Student: The target is a DUF4440 domain-containing protein from Pseudomonadota, possibly just one domain of it. Its site spans several strands and the neighbouring helices, and the binder is a 72-residue minibinder.

Target sequence: MQRTKSNSAEETSRNDSIMSFEKMGDQQLWDIANPIMDNLMDASTQLDHAKHVRDFTERMKVIVTPEYFQRICQQYQAEKGYFSTRMPVAVFRRPDSVAIVWKQSFTKAPGEFVAEMVLVHKNGKYWVDHVMVF

Starting binder: MKLTKEEIKYEIKKDIRIMMEVYEEALRKLEADDGGENEKEKRRTRKQLLKLIAFNKEKMKKVDDGDDLFYV

The two are predicted to dock like this:
Amino acid sequence: MQRTKSNSAEETSRNDSIMSFEKMGDQQLWDIANPIMDNLMDASTQLDHAKHVRDFTERMKVIVTPEYFQRICQQYQAEKGYFSTRMPVAVFRRPDSVAIVWKQSFTKAPGEFVAEMVLVHKNGKYWVDHVMVF
Amino acid sequence: MKLTKEEIKYEIKKDIRIMMEVYEEALRKLEADDGGENEKEKRRTRKQLLKLIAFNKEKMKKVDDGDDLFYV
């Protein structure tokens, strides 16, 4: 991947404002959201709390403690097994965030579940401010 | 820093309300839009949004009952 246009000091200074979610196309939003969800779901499968909360806002890190994470993982893995297919459904742009919805399947549970995520943009990075499967 | 169970409940309920607001706004926009989508696709999207709202209402009841939600 070529980085030259975005890394020059002149370009960074002149174009320091980050594109708002409302100006981003759907594919751009999926390209940001999918790797973040992939990471946190893989970490959930591996019971790796540090990896799971890597992209969380500070608020979310306070909510999703190692103990809460372990309890939730034990529950869903016993009841539903492991994550399988995840299919995109929709993105919903808000002035300062984006909500992203997928359909989620599991190895031991029939039917389709919903995966929700909210991303916010802060200090040049995208952060997870909500994520839930139900 | 650790949160009490009640503080965690409050934060979770706030997230549920935010998601309901997201889906309700999307529904309002869908109902107001006369162009751009065919009626079949509009009806399907409406049903999906209503289901998402209903699921989030169920999540609110689970929080009130003290059940954990799948925060993953």
């Amino acid at each position: 991947m070529q980085r030259t246009k975005s890394n020059s000091a002149e370009e960074t200074s002149r174009n320091d404002s980050i594109m708002s979610f409302e100006k981003m196309g759907d594919q751009q939003l999926w390209d940001i959201a999918n790797p973040i969800m992939d990471n946190l779901m893989d970490a959930s499968t591996q019971l790796d709390h540090a990896k799971h909360v890597r992209d969380f806002t500070e608020r979310m890190k306070v909510i999703v403690t190692p103990e809460y994470f372990q309890r939730i993982c034990q529950q869903y893995q016993a009841e539903k097994g492991y994550f399988s297919t995840r299919m995109p459904v929709a993105v919903f742009r808000r002035p300062d965030s984006v909500a992203i919805v997928w359909k989620q399947s599991f190895t031991k549970a029939p039917g389709e579940f919903v995966a929700e995520m909210v991303l916010v943009h802060k200090n040049g990075k995208y952060w997870v401010d909500h994520v839930m499967v139900f | 820093m650790k949160l009490t169970k009640e503080e965690i409940k409050y934060e979770i309920k706030k997230d549920i309300r935010i998601m309901m607001e997201v889906y309700e706004e999307a529904l309002r926009k869908l109902e107001a839009d006369d162009g751009g989508e065919n009626e079949k696709e509009k009806r399907r999207t409406r049903k999906q949004l209503l289901k998402l709202i209903a699921f989030n209402k169920e999540k609110m009841k689970k929080v009130d009952d003290g059940d954990d939600l799948f925060y993953v």

Tutor: All structures and outcomes here are model predictions, not experimental findings. The binder meets the site with two helices and its terminal loops. Each round is compared with the baseline, the best design so far.

Student: Binder E11, in helix 1, forms a salt bridge with target R59 and rests against I63. What does E11A do?

Tutor: It is expected to hurt badly. Alanine still touches target I63 but cannot pair with R59, so the missing charge is the likely cause.

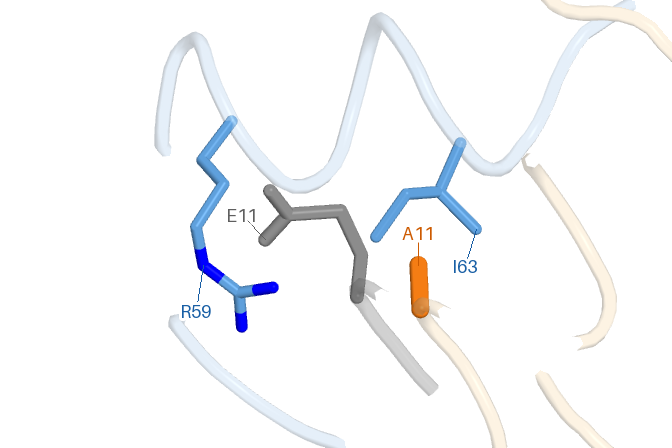
E11A is shown with the old side chain gray, the new one orange, and target R59 and I63 blue. Each close-up shows one of several predicted models, with close polar atoms joined by dashes; the text follows the consensus of the predictions, so the two can differ.

Student: Binder D15 also pairs with target R59, and touches H130. What about E11D/D15N?

Tutor: This pair is expected to hurt a great deal. Binder D11 keeps a bridge to target R59, while N15 touches target H130 and hydrogen-bonds to the D129 backbone. Binder V22 and Y23 lose some packing. Neutralizing position 15 may matter, but the mutations aren't separated.

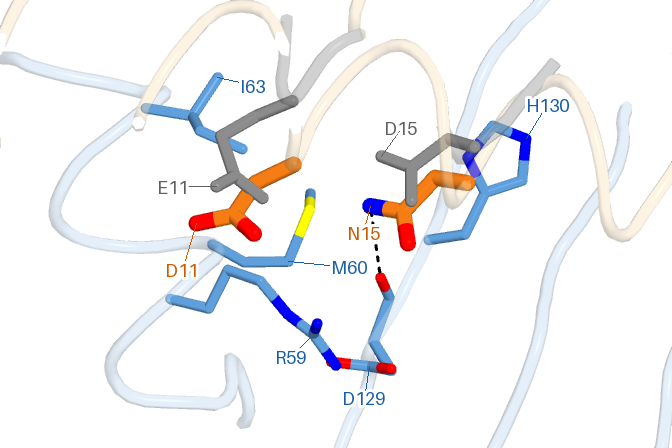
E11D/D15N is shown with target R59, I63, D129 and H130.

Student: And E11I/D15N, replacing the same two partners of target R59?

Tutor: Again, it is expected to hurt severely. Binder I11 lies against target I63, and N15 hydrogen-bonds to target R59. Neither salt bridge remains, and these neutral contacts seem a poor substitute.

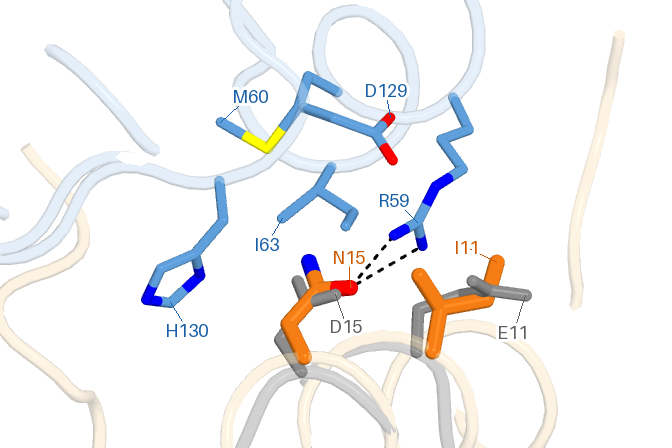
E11I/D15N is shown with target R59, I63 and H130.

Student: Binder M19 sits against target A99, E116 and H130, and binder L69, in the tail loop, against target M132. How does M19S/L69F fare?

Tutor: It is expected to hurt greatly. The binder can't be placed reliably, leaving no contacts to interpret. Serine may leave a gap over the strands, though either mutation could be responsible.

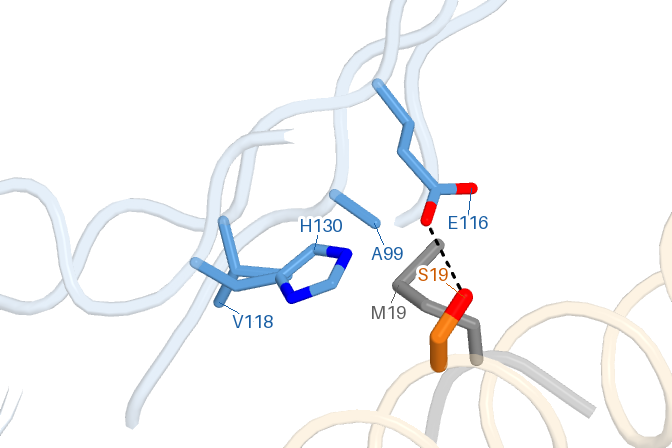
M19S is shown with target A99, E116, V118 and H130.

Student: Binder F70 nestles among target Y76, F106 and V133, with a backbone hydrogen bond to V133. What happens with F70R?

Tutor: Little change is expected, and the baseline stays. Arginine keeps the backbone bond and pairs with target E79, though close to the positive K80. The new salt bridge may offset the lost aromatic packing.

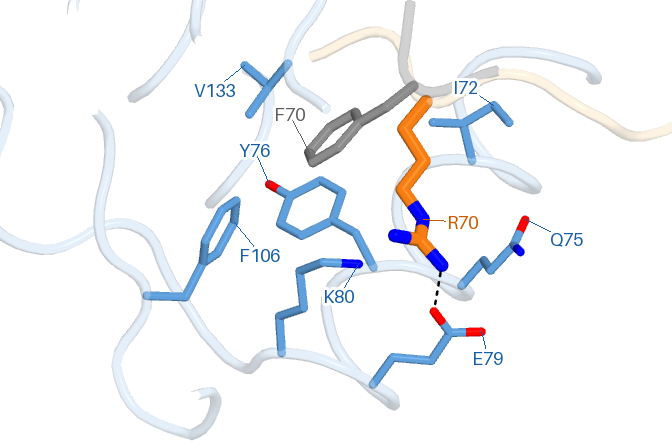
F70R is shown with target Y76, E79, K80, F106 and V133.

Student: In helix 2, binder L52 contacts target V114. What about L52V?

Tutor: That is expected to hurt. Valine still reaches target V114, but target E116 loses its packing with binder Y23 and its hydrogen bond with binder N56. Perhaps the shorter, beta-branched residue changes how the helices settle.

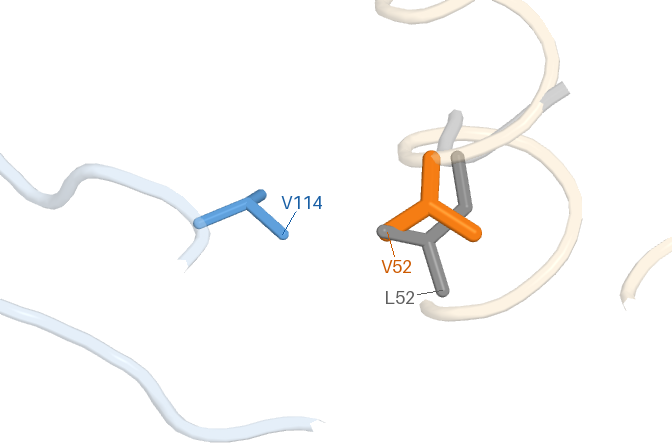
L52V is shown with target V114.

Student: Binder D68 touches target Y68 and I72, pairs with R71 and hydrogen-bonds to Q75. What does D68L do?

Tutor: It is expected to help, and becomes the baseline. Leucine gives up those contacts for a backbone hydrogen bond with target Y68, while binder L69 gains packing against target Y68 and R71. The benefit may come from a repositioned loop.

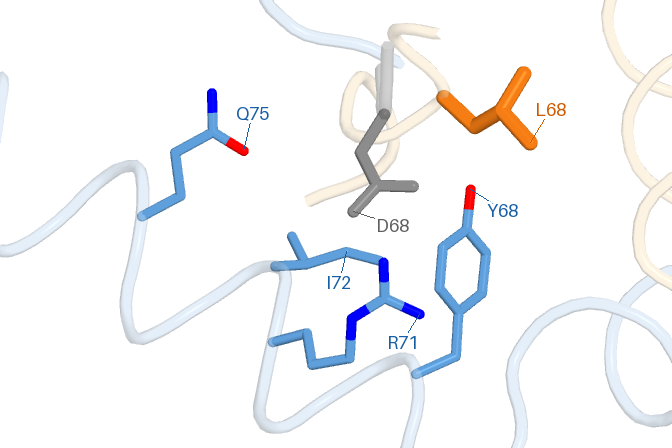
D68L is shown with target Y68, R71, I72 and Q75.

Student: Binder E21 pairs with target R94, and binder L69 now lies against target Y68, R71 and Q75. What of E21N/L69K?

Tutor: Together they are expected to hurt. Asparagine only grazes target R94, while lysine leaves target Y68 and R71, keeps Q75 and pairs with E79. Either the lost bridge or the lost packing could explain it.

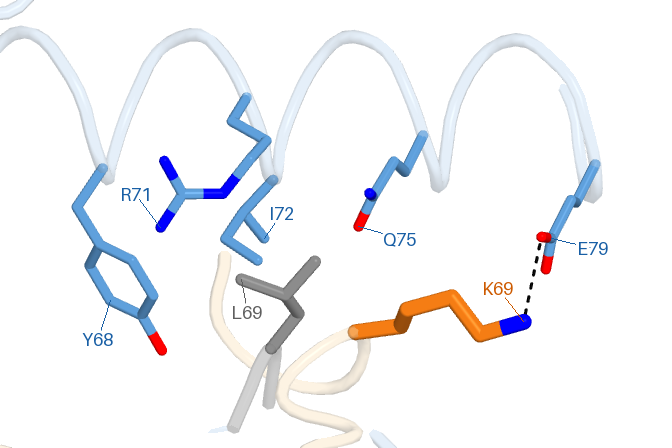
L69K is shown with target Y68, R71, Q75 and E79.

Student: Binder L68 has that backbone bond with target Y68. How does L68S compare?

Tutor: Serine is expected to hurt. It makes no lasting target contact. Since leucine outranks both aspartate and serine, its nonpolar bulk may help position the loop.

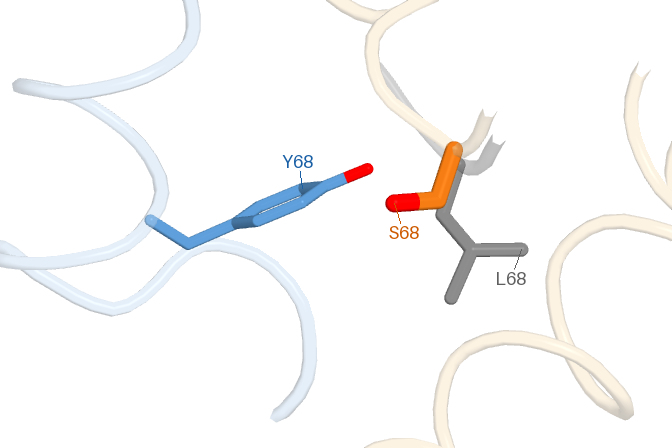
L68S is shown with target Y68.

Student: Binder F55, in helix 2, touches target V114 and F134. What about F55L?

Tutor: This mutation is expected to help, and joins D68L in the baseline. Leucine keeps only the contact with target F134. A smaller side chain may fit more easily, but the contacts alone don't explain the gain.

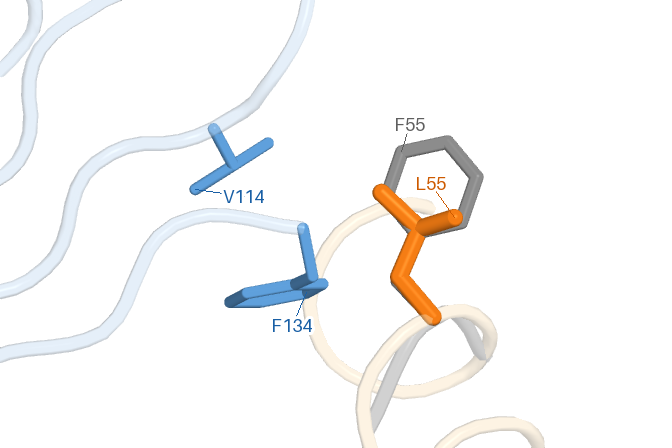
F55L is shown with target V114 and F134.

Student: On the same helix, binder Q48 rests on target V89. And Q48M?

Tutor: No real difference is expected, so it isn't kept. Methionine also rests on target V89, suggesting that either long side chain serves.

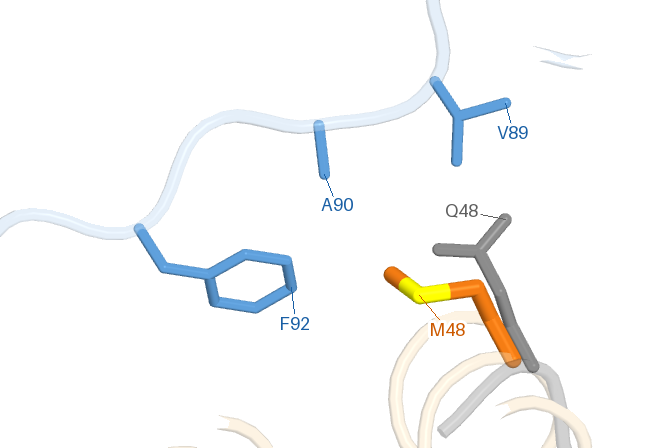
Q48M is shown with target V89, A90 and F92.

Student: Binder D15 still pairs with target R59 and touches H130. What does D15G do?

Tutor: It is expected to hurt. Glycine loses the bridge and scarcely reaches target H130. That fits a role for the charge, as both rounds with D15N do, although glycine may also loosen the helix.

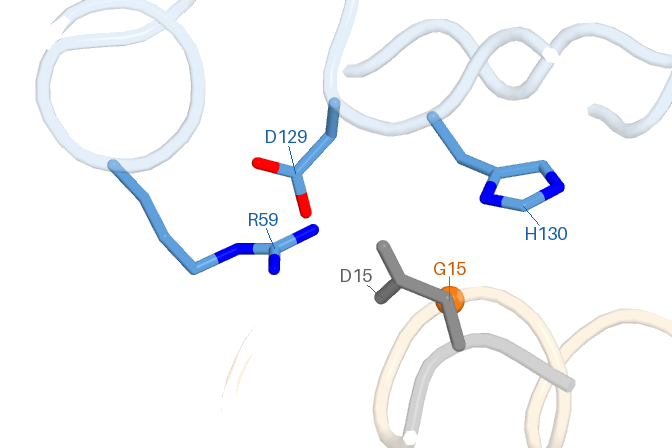
D15G is shown with target R59, D129 and H130.

Student: Binder K59, in helix 2, pairs with target E116 and touches M132 and F134. Binder Y71, in the tail, contacts target M60, I63, V64, Y68 and M132. What about K59L/Y71I?

Tutor: The pair is expected to help, and both enter the baseline. Leucine loses the bridge but stays against target M132 and F134. Isoleucine occupies a different pocket, lined by target Y76, F83, F106 and V133, and takes over binder F70's backbone bond to V133. Binder V72 now touches target V64. The tail appears to slip by one residue, perhaps improving the nonpolar fit, but neither mutation can be credited alone.

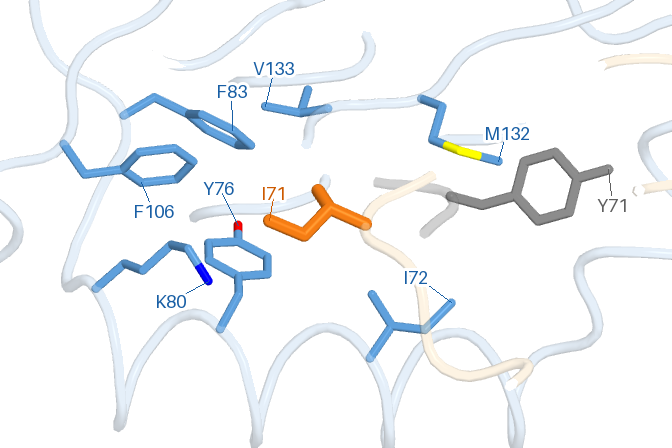
Y71I is shown with target Y76, F83, F106 and V133.

Student: Binder M1, at the N-terminus, lies against target V62. How does M1Y fare?

Tutor: It is expected to be about neutral, and isn't adopted. Tyrosine only brushes target V62, so that contact probably contributes little.

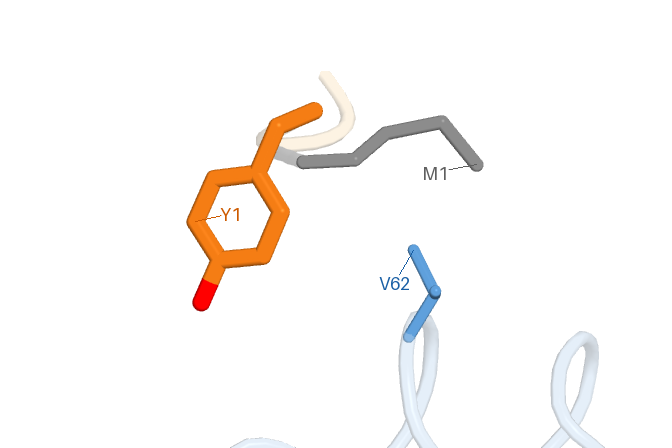
M1Y is shown with target V62.

Student: Binder I18, in helix 1, just grazes target R94. And I18G?

Tutor: The design is expected to do about as well, so the baseline stands. Glycine has no stable target contact, but there is apparently little to lose.

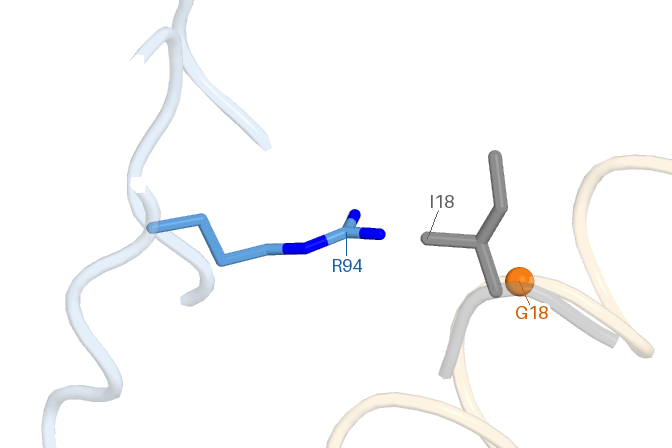
I18G is shown with target R94.

Student: Binder K29, also in helix 1, has no consistent contact with the target. What does K29E do?

Tutor: Essentially no change is expected, and lysine stays. Glutamate doesn't engage the target either, which probably explains why reversing the charge is tolerated.

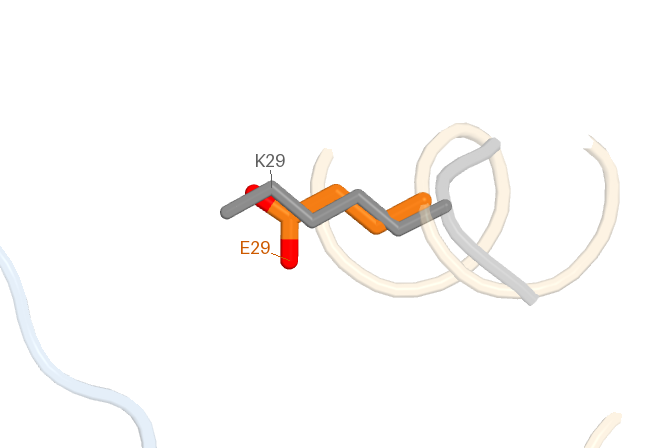
K29E is shown with no target residue close enough to draw.

Student: Which design is best overall?

Tutor: The one carrying F55L/K59L/D68L/Y71I, which is predicted to be far better than the start and has a confidently modelled interface.

Final binder: MKLTKEEIKYEIKKDIRIMMEVYEEALRKLEADDGGENEKEKRRTRKQLLKLIALNKELMKKVDDGDLLFIV

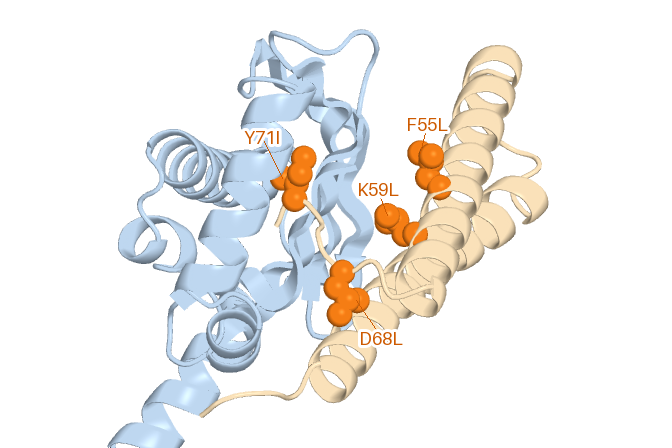
The final complex is shown with the target pale blue, the binder pale orange, and side chains that differ from the start as orange spheres.

Student: So what does this target want from a binder?

Tutor: The predictions favor acidic side chains at binder positions 11 and 15, with glutamate and aspartate both pairing with target R59. Binder M19, V22, Y23, A26 and L49 cover the strands around target F92, A99 and V101, while binder Y23 and N56 hydrogen-bond to target E116, though none of these is tested alone.

On helix 2, they favor leucines at 52, 55 and 59, facing target V114, M132 and F134. In the tail, they favor binder L68 and L69 beside the helix bearing target Y68, and binder I71 in the aromatic pocket with its backbone bonded to target V133. The evidence for binder positions 59, 69 and 71 comes only from paired mutations, while positions 1, 18, 29 and 48 tolerate the changes tried.

The predictions argue against removing the acids facing target R59, shortening binder L52 to valine, or placing a small polar residue at binder position 68. They don't favor every salt bridge, however: the best design gives up those at binder positions 59 and 68 and keeps both to target R59.